# An antibody Fv against a SnoaL-like domain-containing protein

The target is a SnoaL-like domain-containing protein: MTVTTTAAEVEFGLLYAEVQQFYSRQMQLFDSFEAEPWAQTFTEDAVFDVPTLPAPVVGRAALASNVRRNAEVHAGSGELLRHWLGMLDARQQSDGTVHTRSYALVYLTPRGGEPRVHRVCVMEDVLVPAPGGWQVAHRLVTRDDLP

The starting antibody Fv has a VH and a VL chain: VH: QVQLQQSDAELVKPGASVKISCKASGYTFAVSTMHWAKQKPEQGLEWIGYIFPYSGISKYNEKFKGKATLTADKSSSTAYMQLNSLTSEDSAVYFCKRFNLEHWGQGTTLTVSS VL: DIQMTQSPASLSVSVGETVTITCRASENIYDNLAWYQQKQGKSPQLLVYAADKLADGVPSRFSGSGSGTQYSLKINSLQSEDFGSYYCQHNFYAPFTFGGGTRLEIK

Predicted starting complex, target first:
């Protein structure tokens, strides 16, 4: 059976690959606590919603500061974190944004120990076009372990 | 080019309510926070709160909870601030602004007089 | 809540002088601080963001500095157009409070 690929299907395939590459780089920056490069993947006034905070984190500068603070807390733990993003659903909008929904698995490996799943999350983003790729304007993270 | 255009000055009686608008253009309104600030004559600036149009989430300075209500209409790219139970202490210039960016509205003067 | 204490409240100075305005935050704000200039009857305009970065079009006689809880705005060789009011604002976490302001007047 031969599948005929349209120009629209090729364009979507390229978009999907770009978005996947974007998230791969972003998660590795986050896992390495590279606060400023990671924050540059967000718009200046991005909103990052998480269920464990009393209010969303607003703005690129605050996002970077929170990563730096978490790096300080994490430095003595001897634990490694890996954010593994998969099951990506990407939907381009008429306004040029891309709405995404994906699953984030956060693996934690204690020093000298066995890796385990630390968190399972659903991540929903609004991506906007930016020079050289994409930026997150809104991120909503929900955790499977919370109500 | 980013532009924030606010509604005209208002003269109102004590006890009334007023709704100030801020029409945005030149950026993706739905996924950017809109902030509001108050400035009384010859006094400093006070941060009132923000609205995030995409989700409707808002956050307020405690001083303005119950006084101000922030809303947004994504289809018209317009943010609103309603001020209730007005007193002379509410007479001020009110600004809309983007977060940590150079763009401010021109200000809306509210005068509350008996 | 993070409180911003700005000083001085007012200054009378001459053209050509150098001025320093300070803001103290009640806790570490990790360089999440902006400076605004406001001329009489106008909207505030951004001068400095992220503590030490000049906004586009701002003259180089303005500079921001500081870290942690202590921040400063310096104006070298004052010009006549620099008179007005100045405000700091933190943008770390809500409420995003302003400093009390500094009125800069010609002597």
């Amino acid at each position: 059976m031969t599948v005929t690929t349209t120009a629209a299907e090729v364009e979507f395939g390229l978009l999907y690959a770009e978005v996947q590459q974007f998230y791969s780089r972003q998660m590795q920056l986050f896992d390495s606590f590279e606060a400023e490069p990671w924050a540059q993947t967000f718009t200046e006034d991005a909103v990052f919603d998480v269920p464990t905070l009393p209010a969303p984190v607003v703005g690129r500068a605050a996002l970077a500061s929170n990563v730096r603070r978490n790096a300080e807390v994490h430095a003595g733990s001897g634990e490694l974190l890996r954010h593994w993003l998969g099951m990506l659903d990407a939907r381009q909008q008429s306004d040029g944004t891309v709405h995404t929904r994906s699953y984030a698995l956060v693996y934690l490996t204690p020093r000298g120990g066995e890796p385990r799943v630390h968190r399972v999350c659903v991540m929903e983003d609004v991506l906007v076009p930016a020079p050289g790729g994409w930026q997150v304007a809104h991120r909503l993270v929900t955790r499977d372990d919370l109500p | 080019q980013v532009q924030l255009q606010q509604s005209d000055a208002e003269l109102v009686k004590p006890g009334a309510s007023v709704k100030i608008s801020c029409k945005a253009s030149g950026y993706t309104f739905a996924v950017s926070t809109m902030h509001w600030a108050k400035q009384k004559p010859e006094q400093g600036l006070e941060w009132i709160g923000y609205i995030f149009p995409y989700s409707g989430i808002s956050k307020y300075n405690e001083k303005f909870k119950g006084k101000a209500t922030l809303t947004a209409d994504k289809s018209s790219s317009t943010a609103y601030m309603q001020l209730n139970s007005l007193t002379s202490e509410d007479s001020a210039v009110y600004f809309c602004k983007r977060f940590n960016l150079e763009h401010w509205g021109q200000g809306t003067t509210l005068t509350v007089s008996s | 809540d993070i409180q911003m204490t700005q000083s001085p409240a007012s200054l009378s100075v001459s053209v050509g002088e150098t001025v320093t305005i300070t803001c103290r935050a009640s806790e570490n704000i990790y360089d999440n601080l902006a400076w605004y200039q406001q001329k009489q009857g106008k909207s505030p305009q951004l001068l400095v963001y992220a503590a030490d970065k000049l906004a586009d079009g701002v003259p180089s006689r303005f500079s921001g500095s500081g870290s942690g809880t202590q921040y400063s705005l310096k104006i070298n060789s004052l010009q006549s157009e620099d008179f007005g009011s100045y405000y700091c604002q933190h943008n770390f976490y809500a409420p995003f409070t302003f400093g009390g302001g500094t009125r800069l007047e010609i002597k």

Numbering is sequential along each chain. Binder residues carry a VH or VL label, and unlabelled residues belong to the target. The site combines strand residues such as V47, V126 and H138, loops that carry D45 and P54 through G59, and a helix bearing A62, S65, N66 and R69. VH covers the strands and adjoining loops, while VL meets the helix. All structures and binding effects here are predicted by computation, not measured in a laboratory.

## 1. VH Y54R and VL A94V

VH Y54, in CDR-H2, rests against V126 and H138. VL A94, in CDR-L3, has no lasting target contact. The predicted effect of the two mutations on binding is strongly favorable, and this mutant becomes the current lead.

VH R54 forms a salt bridge with D95 and lies against H99. VL V94 packs against P56, and their backbones share a hydrogen bond. Nearby, VH T33 gains a backbone hydrogen bond to D45, and several nonpolar contacts rearrange. Either mutation could account for the gain.

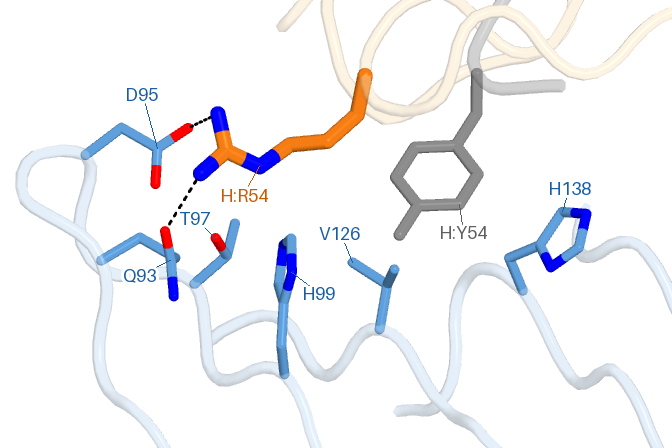
VH Y54R near D95, H99, V126 and H138, with the old side chain gray, the new one orange and target residues blue. Dashes in these pictures mark polar contacts in a single prediction; some don't hold up in repeat predictions, and the text doesn't count them.

## 2. VH I57D

Consider VH I57D, which replaces a CDR-H2 isoleucine that only grazes H138. It is predicted to help binding, and joins the current lead.

VH D57 packs against H138 and hydrogen-bonds to it, which isoleucine's side chain cannot do. This pairing probably outweighs both the like charge of nearby D49 and the loss of a hydrogen bond from VH S32 to D45.

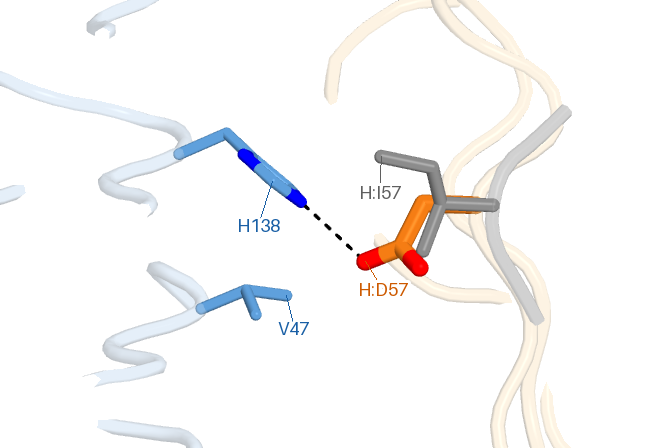
VH I57D beside V47 and H138.

## 3. VH S32E and VL Y30A

VH S32, in CDR-H1, now only brushes D45. VL Y30, in CDR-L1, lies against S65 and R69 and makes a backbone hydrogen bond to S65. This mutant is expected to be far less able to bind the target, so the current lead stands.

VH E32 presses a negative charge against D45. VL A30 keeps the backbone bond but loses the ring's packing on the helix. Repulsion and lost packing are both plausible causes.

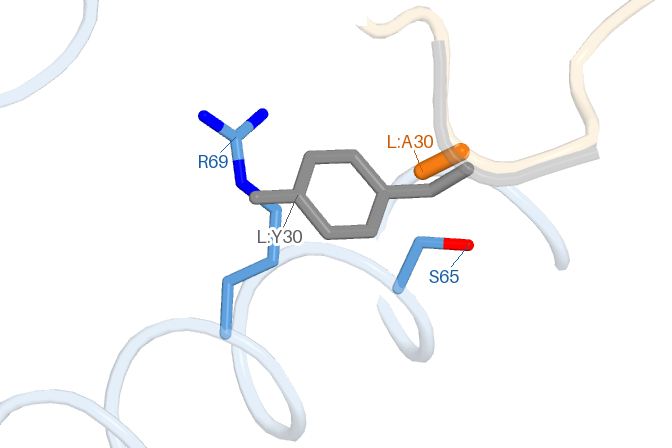
VL Y30A beside S65 and R69.

## 4. VH Y50V and VH F52V

In CDR-H2, VH Y50 covers V47 and V58, while VH F52 covers V126, A137 and H138. With valine at both positions, predicted affinity falls sharply, and the mutations are dropped.

The mutant cannot be placed reliably on the target. Valine is nonpolar but probably too short to span the surface these rings cover, though the loss cannot be assigned to either position alone.

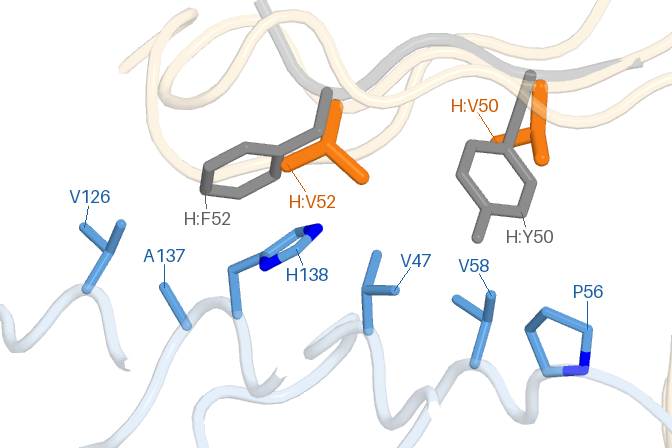
VH Y50V and VH F52V overlaid on the earlier design's pose, near V47, V58, V126, A137 and H138.

## 5. VH T33Y

VH T33, in CDR-H1, hydrogen-bonds to D45 through its backbone. If VH T33Y goes ahead, the current lead is predicted to remain much the better binder, so threonine stays.

No dependable pose emerges. A plausible inference is that the large ring crowds a position where the backbone approaches the target closely.

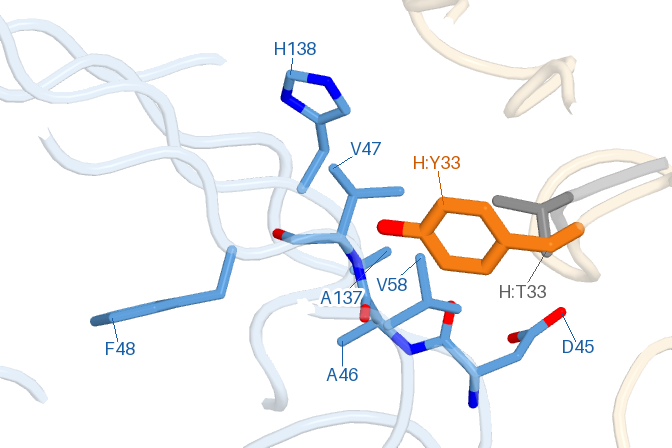
VH T33Y overlaid on the earlier design's pose, near D45, V47, V58 and H138.

## 6. VH D57S and VL F92R

VH D57 bonds to H138, and VL F92, in CDR-L3, rests on A62 and N66. The computed effect of this pair on binding is strongly unfavorable, and neither mutation is kept.

VH S57 makes only faint contact with H138. VL R92 hydrogen-bonds to N66 but brings a positive charge close to R69, and VL Y30 loses its backbone bond to S65. Either site, or both, may be responsible.

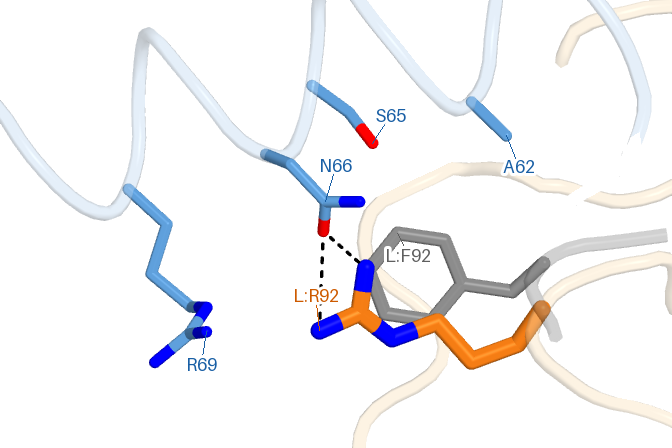
VL F92R beside A62, S65, N66 and R69.

## 7. VL N32D

Take VL N32D, in CDR-L1, where the asparagine packs against A62 and hydrogen-bonds to both the A62 backbone and S65. The mutation is predicted to hurt binding badly and is set aside.

VL D32 retains both bonds and also touches A61, while several VH contacts shift. The contacts do not readily explain the loss, although partly burying a charge against the helix could be costly.

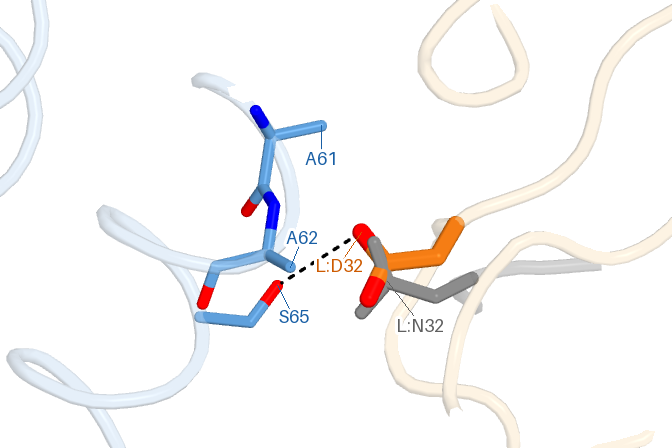
VL N32D beside A61, A62 and S65.

## 8. VH Y50N and VL Y30L

VH Y50 lies over V47 and V58, and VL Y30 over S65 and R69. Replacing both is expected to leave the binder far less able to bind, and the current lead keeps its tyrosines.

The mutant's position on the target is uncertain. Asparagine seems a poor partner for two valines, and leucine lacks tyrosine's flat face, but neither mutation is tested alone.

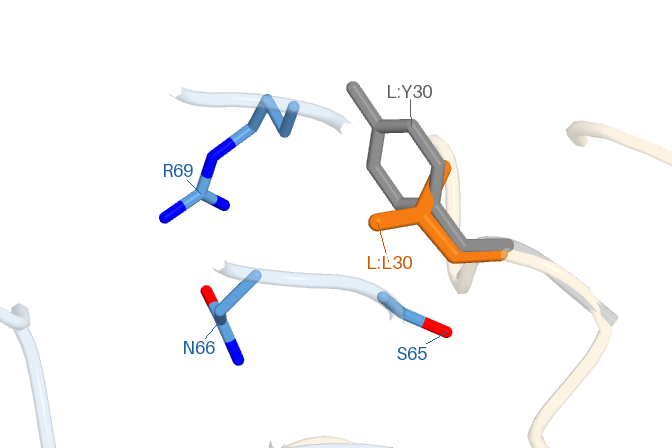
VL Y30L overlaid on the earlier design's pose, near S65, N66 and R69.

## 9. VH T33F

VH T33F replaces the threonine whose backbone bonds to D45. With this mutation, computed affinity drops steeply, and the current lead is unchanged.

VH F33 keeps that bond and reaches V47 and H138. However, VH F52 loses contact with A137, and VL V94 loses its backbone bond to P56. Together with VH T33Y, this suggests that a ring here disturbs the wider fit.

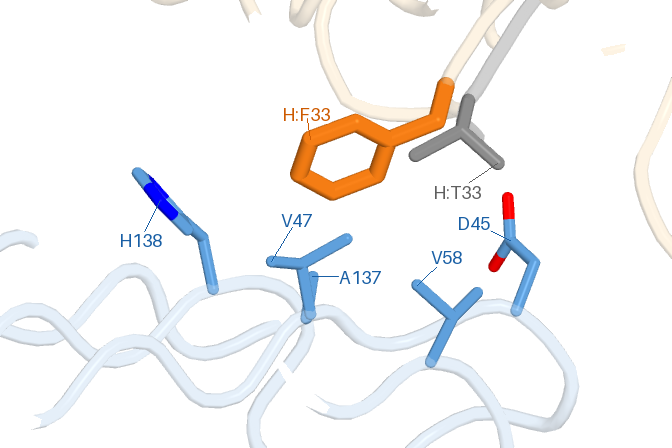
VH T33F among D45, V47, V58, A137 and H138.

## 10. VH S32P and VL Y93E

VH S32 has slight contact with D45, and VL Y93, in CDR-L3, lies against P54 and A55. If both mutations go ahead, the mutant is predicted to bind far more weakly than the current lead, so neither is adopted.

The complex cannot be modelled with confidence. Proline may distort CDR-H1, or glutamate may be ill suited to the nonpolar loop surface.

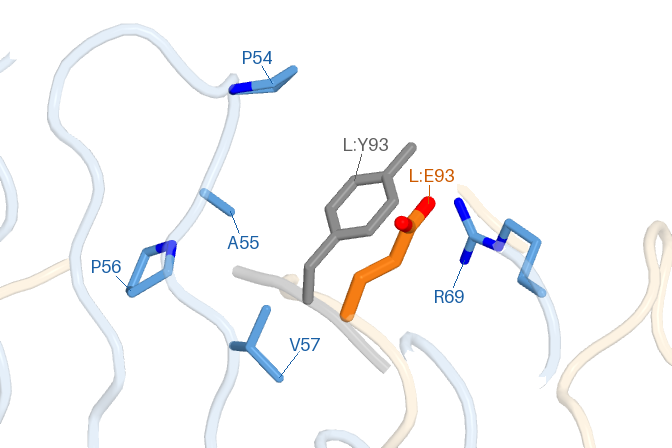
VL Y93E near P54, A55, P56, V57 and R69.

## 11. VL N32S

VL N32S shortens the residue that hydrogen-bonds to A62 and S65. Its predicted effect on binding is strongly unfavorable, and asparagine is retained.

VL S32 merely skims A61, A62 and S65, forming neither bond. Since aspartate also fares poorly, the position appears to need both asparagine's reach and its neutral amide.

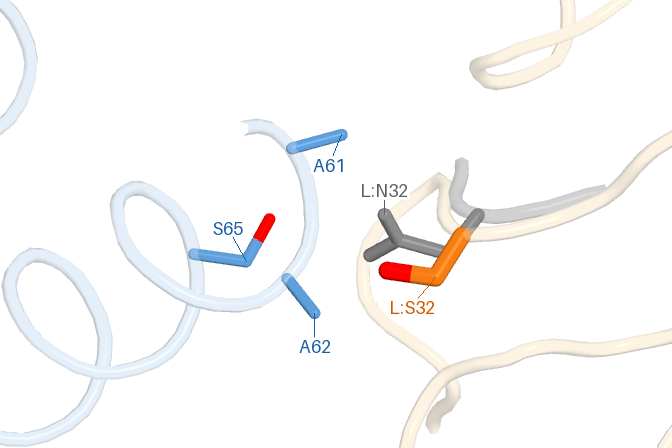
VL N32S beside A61, A62 and S65.

## 12. VH R54E

Now consider the charge reversal VH R54E. The arginine forms a salt bridge with D95, hydrogen-bonds to T97 and H99, and packs against Q93 and H99. The mutation is predicted to help binding and enters the current lead.

VH E54 still bonds to H99 and packs against H99 and V126, but it sits near the like charge of D95. The contacts alone do not explain the gain. The salt bridge seems dispensable, and a carboxylate may simply be a better partner for the histidine.

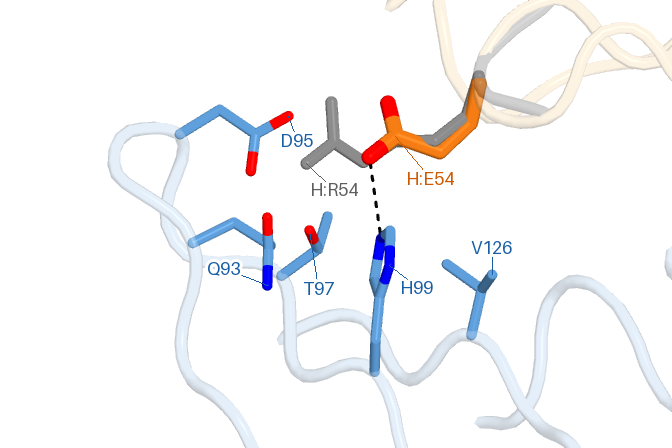
VH R54E among Q93, D95, T97, H99 and V126.

## 13. VH E54D

VH E54D removes one methylene from the side chain touching H99 and V126. The mutant is expected to be about as able to bind as the current lead, which keeps glutamate.

VH D54 preserves the H99 hydrogen bond and remains near D95, but loses the packing. This suggests that the acidic group matters more than contact with V126.

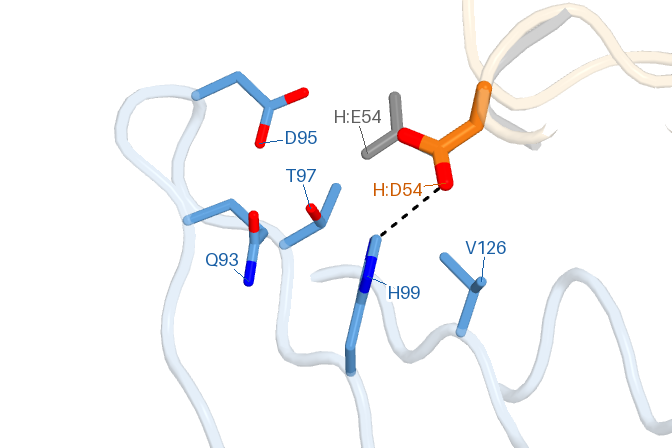
VH E54D near D95, H99 and V126.

## 14. VL Y93K

In the current lead, VL Y93 packs against L53, P54, A55, V57 and N66, and hydrogen-bonds to N66 and R69. With VL Y93K, predicted affinity falls, and tyrosine stays.

VL K93 only grazes P54, A55 and P56. VL F92 also loses its packing on the helix, and VL V94 its backbone bond to P56. The tyrosine probably steadies CDR-L3 by bridging the target's loop and helix.

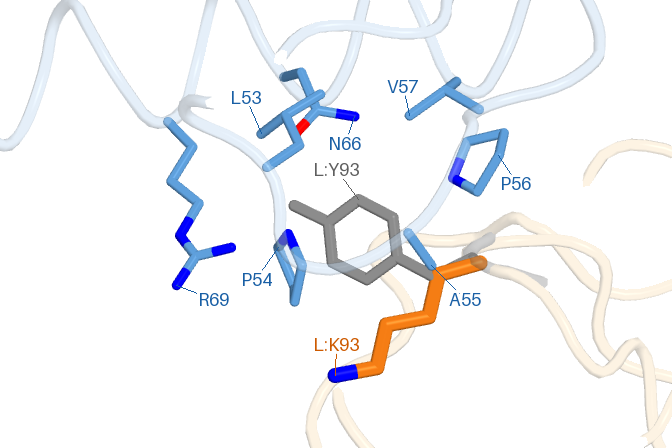
VL Y93K among L53, P54, A55, V57, N66 and R69.

## What the target asks of a binder

The best design overall comes from mutant 12. It carries VH Y54E, VH I57D and VL A94V, and is predicted to bind far better than the start, with a confidently modelled interface.

Its sequence is: VH: QVQLQQSDAELVKPGASVKISCKASGYTFAVSTMHWAKQKPEQGLEWIGYIFPESGDSKYNEKFKGKATLTADKSSSTAYMQLNSLTSEDSAVYFCKRFNLEHWGQGTTLTVSS VL: DIQMTQSPASLSVSVGETVTITCRASENIYDNLAWYQQKQGKSPQLLVYAADKLADGVPSRFSGSGSGTQYSLKINSLQSEDFGSYYCQHNFYVPFTFGGGTRLEIK

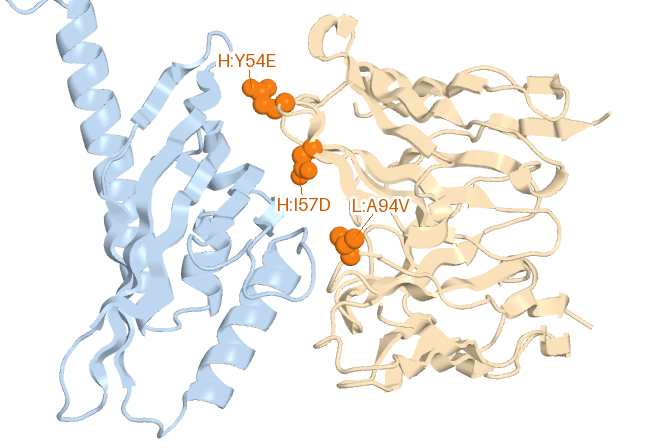
The final complex, with the target pale blue, the binder pale orange and the side chains that differ from the start shown as orange spheres.

The predictions favor acidic side chains facing the target's histidines, even with aspartates nearby: glutamate or aspartate at VH 54 for H99, and aspartate at VH 57 for H138. They favor a compact threonine at VH 33 against D45, a neutral asparagine at VL 32 against A62 and S65, and tyrosine at VL 93 between loop and helix.

The favored design also keeps the rings of VH Y50 and VH F52 over the strands, those of VL Y30 and VL F92 on the helix, and VL V94 against P56, though the evidence for these comes from paired mutations. VH F99 and VL F96 cover V58, and VH K59 pairs with D49, but these positions are untested.

The predictions argue against rings at VH 33, aspartate or serine at VL 32, and lysine at VL 93. Less certainly, they discourage removing the aromatic contacts, placing glutamate or proline at VH 32, or bringing arginine close to R69.